A site built from β-strands and their connecting loops poses an awkward chemical problem: small hydrophobic side chains lie among charged ones and exposed backbone groups, and a binder must cover the former without stranding the latter. Our example is a bacterial L,D-TPase catalytic domain-containing protein, approached by a 79-residue minibinder. All structures and outcomes here are computed, so treat them as plausible predictions that no experiment has checked.

Target sequence: MNNILVSSNGVLSFGGKAYRCALGKGGVRSDKAEGDGATPVGCFPIRKVFYRPDRSAHAPLTVFPTQALLQDDGWSDDVHLPEYNTFVKLPYGGSHEKLWRDDHLYDLIVTLGYNDDPPIAGKGSAIFMHIAREGYTPTAGCIALFQEDLLEILKTATTETRVCIEE

Starting binder sequence: SEEELERKMEVLESQIFALIIVVKAPDIFSRREIRNMLRNFERKLEKFKREAEKYDDPEIRRVIREMEREVEKLRRELQ

The two are predicted to dock like this:
């Protein structure tokens, strides 16, 4: 099978297993906009995996394109610039996230194909799967999991696997 | 429309499947959290049942009954 199924209750199921995830503080919404804290409804491909080479002995086992993070890696969320919702190098002249964080949230990042072909300004940016905070507290829109769970999912997923998020 | 109703049915089927897994894997969520998830699902199912009445479709009624039976099994397991 199959697709990764994400329920608004914080349950992610894949391969006959269930995992806990944290979702956006704005809820799960079909009408997501930039800055609303929502996780978008829909089915999205997995694009790319980033990992911290200083915090992991090995790259994640996965079929997806994988890249070691560098300190100058960023992601644009600037609705006024053409790089909106794309990977960028720092320094960057617009609004952005720095992917090399001090905490552990981006020790593993899985980018999803939400609003990326092509991006529509204001519809939302930077919807990833990444590492959950202690207690699985809400995200700003991403899907967050315990690291070992996310690694297990990546090991099993195929290039045809989609992440399907439902209310 | 009946197409929208069928899509909603597929979502409910996905959600009950996830709950079946969660109940069998008790370390993931607390029992209280799982009970809340089940109550939320029951409300969604009841809303869906009311929407489905407009179409009087025997296949949809069969799926509703199957989901209701599954809810009852889950309720007993959570006791």
């Amino acid at each position: 099978m199959n697709n990764i199924l994400v329920s608004s209750n914080g349950v992610l199921s894949f391969g006959g297993k269930a995992y806990r995830c944290a979702l956006g503080k704005g809820g799960v919404r079909s009408d997501k906009a930039e800055g609303d804290g929502a996780t978008p409804v829909g089915c999205f491909p997995i694009r790319k995996v980033f990992y911290r080479p200083d915090r992991s002995a090995h790259a994640p086992l996965t079929v997806f394109p994988t890249q070691a993070l560098l300190q100058d890696d960023g992601w644009s969320d600037d609705v006024h610039l053409p790089e909106y919702n794309t990977f960028v190098k720092l320094p960057y002249g617009g609004s952005h996230e720095k992917l090399w964080r001090d905490d552990h949230l981006y020790d593993l990042i899985v980018t999803l194909g939400y609003n990326d072909d092509p991006p529509i300004a204001g519809k939302g940016s930077a919807i990833f799967m990444h590492i959950a905070r202690e207690g699985y507290t809400p995200t700003a829109g991403c899907i967050a999991l315990f690291q070992e769970d996310l690694l297990e999912i990546l090991k099993t997923a195929t290039t045809e696997t989609r992440v399907c998020i439902e209310e | 429309s009946e197409e929208e109703l069928e899509r909603k049915m597929e979502v409910l089927e996905s959600q009950i499947f996830a709950l079946i897994i969660v109940v069998k894997a008790p370390d993931i969520f607390s029992r209280r959290e799982i009970r809340n998830m089940l109550r939320n699902f029951e409300r969604k199912l009841e809303k869906f049942k009311r929407e489905a009445e407009k179409y009087d479709d025997p296949e949809i009624r069969r799926v509703i009954r199957e989901m209701e039976r599954e809810v009852e099994k889950l309720r007993r397991e959570l006791q």

The binder presents two helices and the loop between them. From helix 1, its Val11 rests on target Glu166, and its Ile21 on target Gly16, Lys17 and Ala18. Loop residue Phe29 lies against target Val11 and Arg20. From helix 2, Glu33 forms a salt bridge with target Arg20, Met37 covers target Asn9 and Val11, and Lys44 hydrogen-bonds to the backbone of target Glu167. Substitutions always refer to the binder, and each trial modifies the best design so far, the incumbent.

Trial 1 is I28S/E33Y/M37F. Loop residue Ile28 grazes target Ala18 and Arg20, Glu33 pairs with that arginine, and Met37 covers target Asn9 and Val11. The variant's predicted grip is far looser than before, and no reliable binding mode emerges. Tyrosine cannot replace the charge of the salt bridge, which may matter, but the three effects cannot be separated.

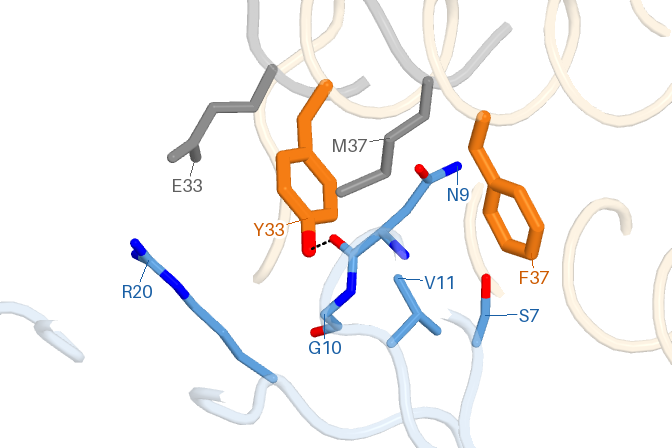
E33Y and M37F near target Asn9, Val11 and Arg20, with old side chains in gray, new ones in orange and target residues in blue. Each close-up shows one of several predicted models, with close polar atoms joined by dashes; a bond that most other predictions lack is treated as absent in the text.

Trial 2, I21L/I28T/F29L, alters Ile21, on target Gly16 through Ala18, and both loop residues that reach target Arg20. Set against the incumbent, the variant is predicted to be a much weaker binder, with no dependable placement. Shrinking two neighboring hydrophobic side chains plausibly leaves the loop too little surface to press on the target.

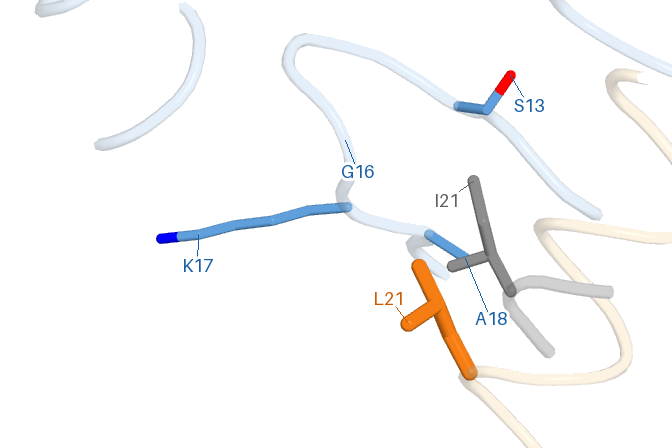
I21L beside target Ser13, Gly16, Lys17 and Ala18.

Trial 3 is M9A/D57N. Neither Met9 in helix 1 nor Asp57 in a loop makes a lasting target contact. Predicted binding improves, and the variant becomes the incumbent. The new residues also stay clear of the target, so contacts do not explain the gain. Alanine suits a helix and asparagine removes a negative charge, either of which might act indirectly.

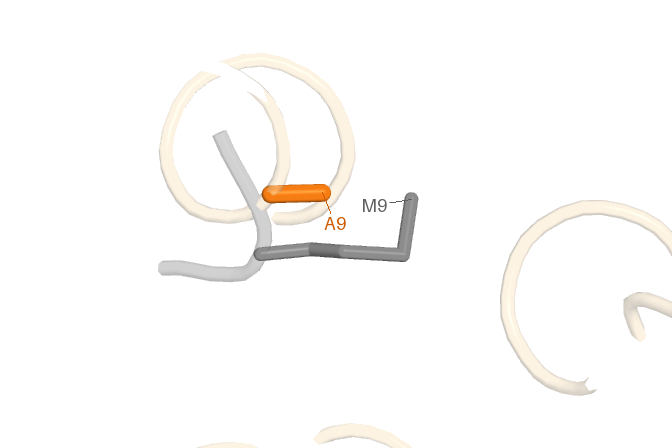
M9A, with no target residue near enough to draw.

Trial 4 is V22F/I28D. In the incumbent, Val22 of helix 1 touches target Val11, while Ile28 leans on target Arg20 and hydrogen-bonds to it through the backbone. The modelled grip is far looser, and the binder finds no trustworthy position. Phenylalanine may crowd the target's valine, and aspartate, though opposite in charge to arginine, gives up hydrophobic packing.

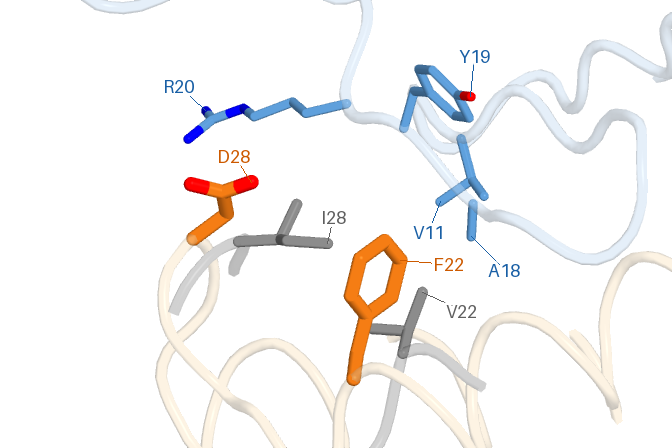
V22F and I28D with target Val11, Ala18, Tyr19 and Arg20.

Trial 5, I28T/F29L/K44I, replaces the loop pair on target Arg20 and Val11, along with the lysine bonded to the backbone of target Glu167. The variant is a weaker predicted binder than the incumbent. It docks differently: Thr28 hydrogen-bonds to target Glu166, Leu29 brushes target Ser13, and Ile44 meets target Lys17. The loop pair shared with trial 2 again fails to preserve the original arrangement, although losing the lysine's hydrogen bond may contribute here.

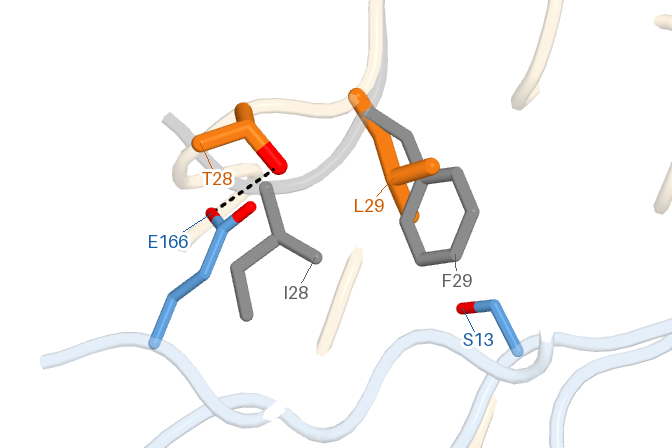
F29L and I28T near target Ser13 and Glu166, with the old binder superimposed on the new pose.

Trial 6 is I21M/M37H. Ile21 now sits on target Ala18, and Met37 on target Asn9 and Val11. Predicted binding deteriorates sharply, leaving no credible docked structure. A rigid, polar histidine is probably a poorer cover for valine than a pliable methionine, though the change at position 21 could also be responsible.

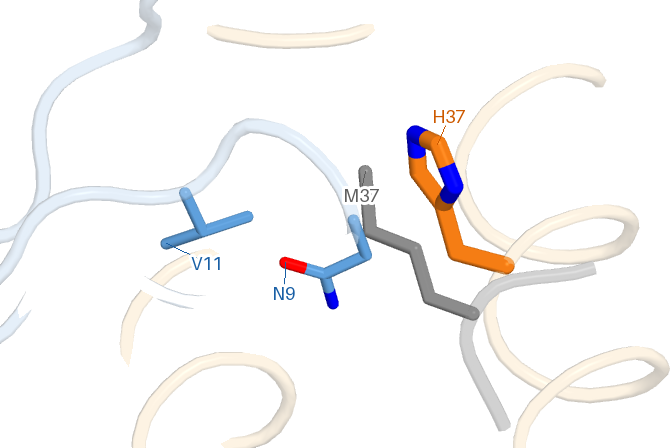
M37H beside target Asn9 and Val11.

Trial 7, V22I/E33W, changes the valine touching target Val11 and the glutamate paired with target Arg20. The computed grip is much looser, and the placement is uncertain. As in trial 1, an aromatic ring replaces the salt-bridging carboxylate, which suggests that the charge matters. Isoleucine's extra carbon at position 22 remains another suspect.

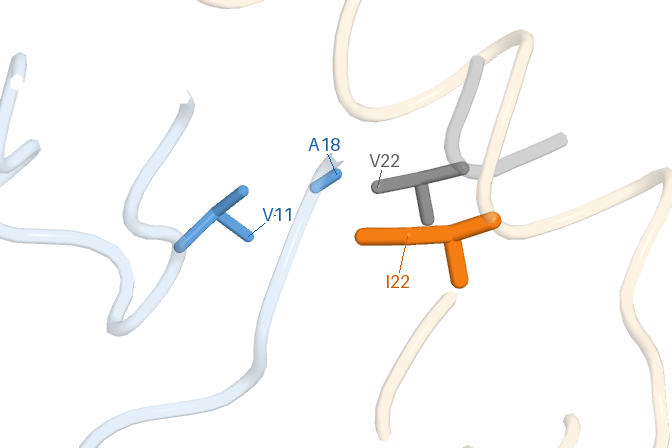
V22I beside target Val11 and Ala18.

Trial 8 is E10V/I21L. Glu10 in helix 1 has no persistent target partner, and Ile21 contacts target Ala18. The variant is predicted to be a far stronger binder and becomes the incumbent. Val10 stays out of the interface, while Leu21 lies on target Gly16 and Lys17. Leucine branches farther from the backbone than isoleucine, which may help it reach the flat glycine and the lysine's hydrocarbon stem. It must share credit with E10V, but I21L now looks an unlikely sole cause of the loss in trial 2.

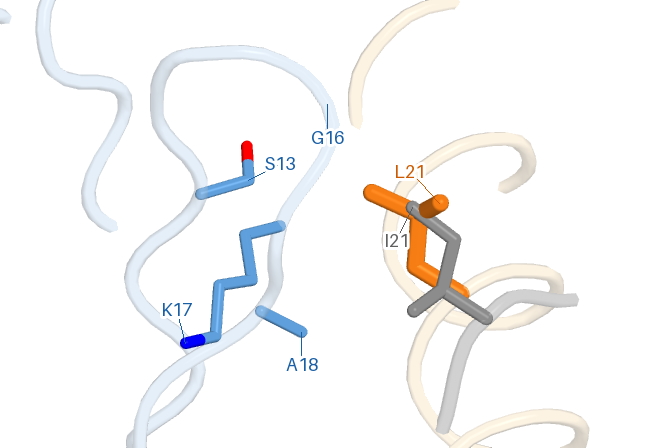
I21L with target Ser13, Gly16, Lys17 and Ala18.

Trial 9 is L19I/L21V/M37F. Leu19 in helix 1 just reaches target Asn9, Leu21 covers target Gly16 and Lys17, and Met37 covers target Asn9 and Val11. Modelled binding deteriorates greatly. Ile19 has no regular contact, Val21 falls back onto target Ala18, and Phe37 keeps the methionine's partners. Binder Val22 and Ile28 also lose their packing, so a shorter residue at 21 or a bulkier one at 37 may unseat the neighbors.

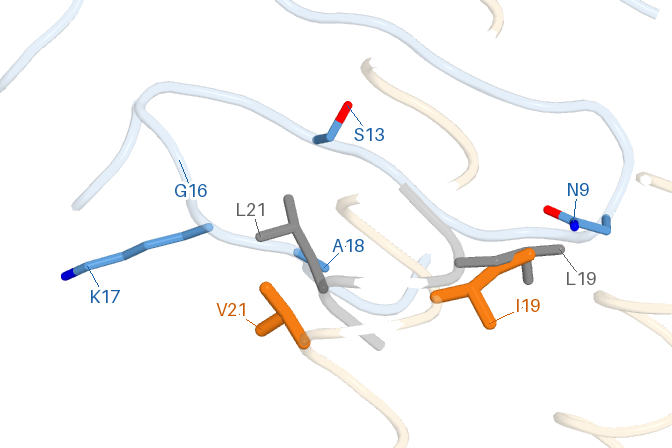
L21V and L19I with target Asn9, Gly16, Lys17 and Ala18.

Trial 10, Q15N/A18V, concerns helix 1. Gln15 hydrogen-bonds to the backbone of target Glu167, and binder Ala18 skims target Val11, Ser13 and Ala18. The predicted grip is looser. Val18 packs against target Val11, but Asn15, one carbon shorter than glutamine, only grazes target Glu166 and Glu167. Binder Ser14 gains a hydrogen bond to Glu166 as binder Val11 loses its hold there, and Ile28 regains its backbone bond to target Arg20. The new contacts apparently do not repay the lost ones.

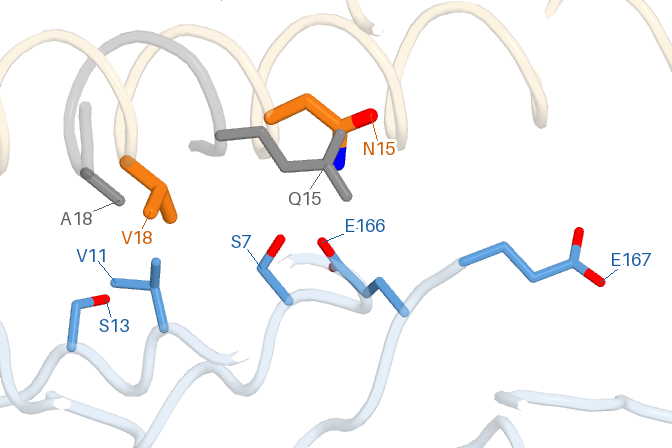
A18V and Q15N with target Val11, Ser13, Glu166 and Glu167.

Trial 11 is L21I/F29A, replacing the leucine on target Gly16 and Lys17 and the ring on target Val11 and Arg20. The variant is expected to bind much more weakly than the incumbent, and it has no convincing pose. Earlier designs dock with Ile21, so removal of the ring is the likelier cause: alanine cannot span those two target residues.

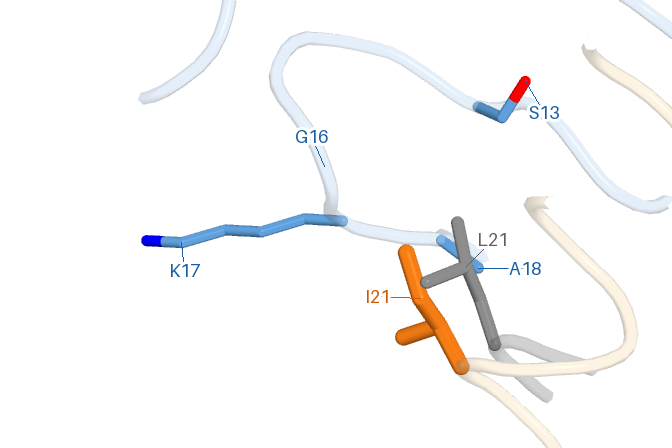
L21I beside target Ser13, Gly16, Lys17 and Ala18.

Trial 12 is E13Q/F17Q/A25G. Glu13 and Phe17 in helix 1 and Ala25 in the loop all lack stable target contacts. Predicted binding improves, making this variant the incumbent. The replacements make no such contacts either, but Ile28 moves from target Ala18 to Tyr19 and recovers its backbone hydrogen bond to target Arg20. Glycine may let the loop settle differently, though its effect cannot be separated from that of the glutamines.

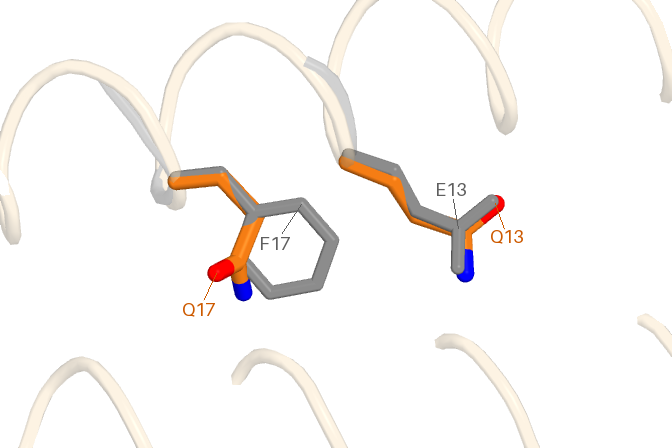
E13Q and F17Q, with no target residue within drawing range.

Trial 13 is Q15E/L21M/F29Y. Gln15 touches target Ser7 and bonds to the Glu167 backbone, Leu21 covers target Gly16 and Lys17, and Phe29 spans target Val11 and Arg20. The modelled grip is far looser, with no reliable docking. Each change looks conservative, yet glutamate loses the amide's hydrogen-bond donor and brings negative charge toward the target's acidic end. Methionine's flexibility or tyrosine's hydroxyl could add to the cost.

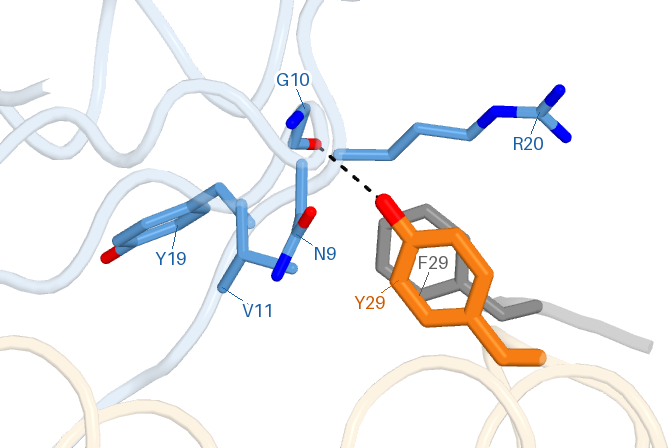
F29Y with target Asn9, Gly10, Val11, Tyr19 and Arg20.

Trial 14, A18W/L21P, replaces the alanine lying just over target Val11, Ser13 and Ala18, and the leucine on target Gly16 and Lys17. Against the incumbent, this is a much weaker predicted binder, with no well-defined position. Tryptophan probably needs more room than the strands allow, and proline, lacking a backbone NH, tends to disrupt a helix.

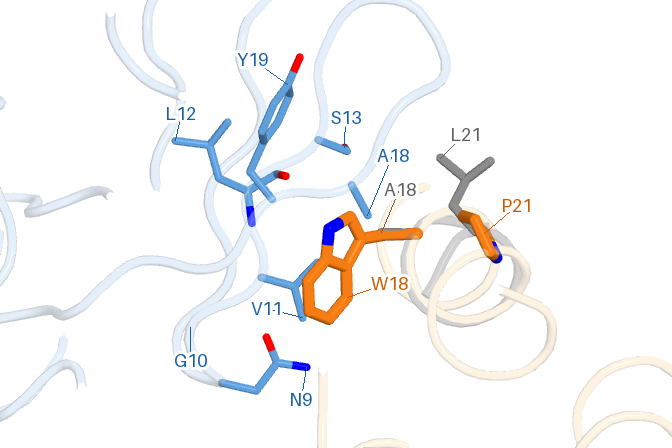
A18W and L21P, overlaid on the earlier design's pose, near target Val11, Ser13 and Ala18.

Trial 15 is V11A/I28L. Binder Val11 rests on target Glu166, while Ile28 contacts target Tyr19 and bonds through its backbone to target Arg20. Computed binding deteriorates markedly. Ala11 scarcely reaches Glu166, whereas Leu28 keeps the isoleucine's interactions and adds target Ala18. This points toward lost packing at position 11, without clearing the leucine. Remember that a glutamate also has methylene groups to pack against.

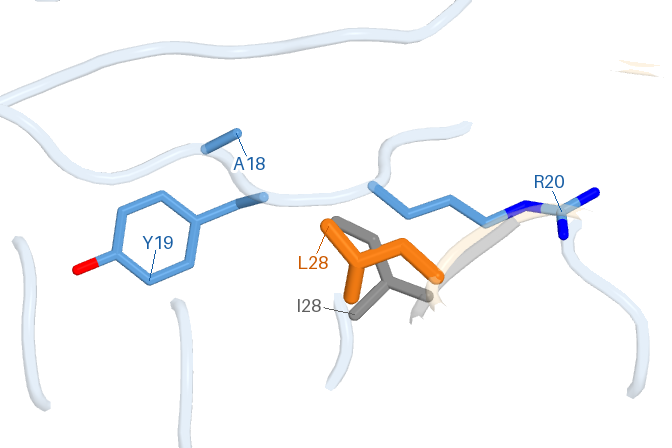
I28L with target Ala18, Tyr19 and Arg20.

Trial 16, Q15D/A18Y/I28L, alters the glutamine at target Ser7 and Glu167, the alanine over the target's strands, and the isoleucine at target Tyr19 and Arg20. The predicted grip is far looser, and no dependable complex results. Since Leu28 still allows docking in trial 15, suspicion falls on the short, acidic Asp15 and the bulky Tyr18.

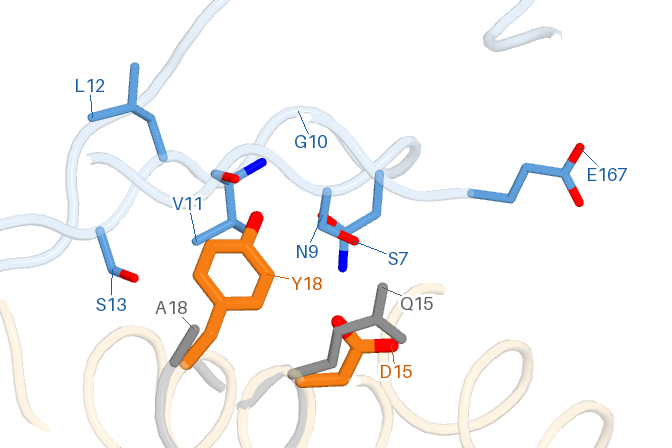
A18Y and Q15D, overlaid on the earlier design's pose, near target Ser7, Val11, Ser13 and Glu167.

Trial 17 is A18L/F29W/E33Q. Binder Ala18 lightly touches the strands, Phe29 spans target Val11 and Arg20, and Glu33 pairs with that arginine. The variant is predicted to be a far weaker binder than the incumbent. Leu18 packs on target Val11 and Ser13, and Trp29 spreads over target Val11, Ala18, Tyr19 and Arg20. However, Gln33 only grazes the arginine, and Ile28 loses both its Tyr19 contact and its backbone bond. Added bulk seems to displace the loop while the salt bridge disappears.

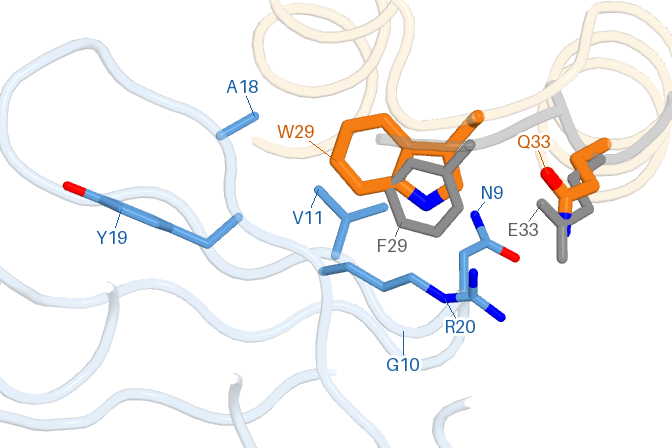
F29W and E33Q with target Val11, Ala18, Tyr19 and Arg20.

The best design is therefore that of trial 12, carrying M9A/E10V/E13Q/F17Q/I21L/A25G/D57N. It is predicted to bind far better than the starting design, and its interface is modelled with confidence.

Final binder sequence: SEEELERKAVVLQSQIQALILVVKGPDIFSRREIRNMLRNFERKLEKFKREAEKYDNPEIRRVIREMEREVEKLRRELQ

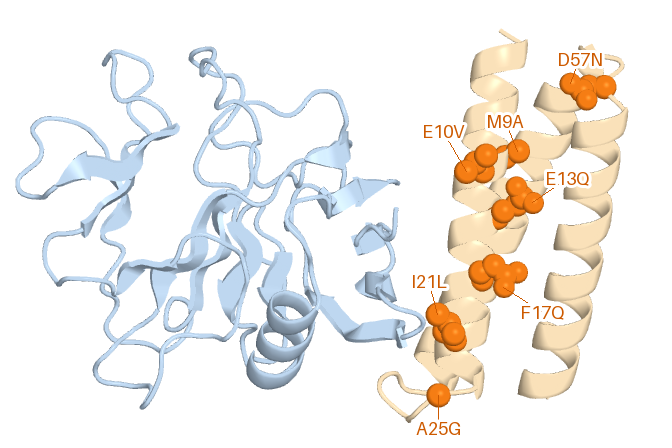
The final complex, with the target in pale blue, the binder in pale orange and side chains that differ from the start as orange spheres.

What does this target want? Because every trial combines substitutions, the preferences at single positions are inferences. The predictions favor a hydrophobic cover of moderate size over target Val11, supplied by binder Val22, Phe29 and Met37. They favor enclosing target Arg20 with the ring of Phe29, a carboxylate at 33 and the backbone of Ile28, whose side chain rests on target Tyr19. Leucine is preferred at 21, over target Gly16 and Lys17. At the target's acidic end, they favor valine at 11 against Glu166, with long hydrogen-bond donors, Gln15 and Lys44, reaching the Glu167 backbone.

The predictions argue against enlarging binder Ala18 or Val22, shortening or acidifying Gln15, making position 28 polar, resizing the ring at 29 and removing the charge at 33. Of the substitutions retained, only I21L touches the target directly, so the favored approach is to preserve this set of contacts and explore the positions around it.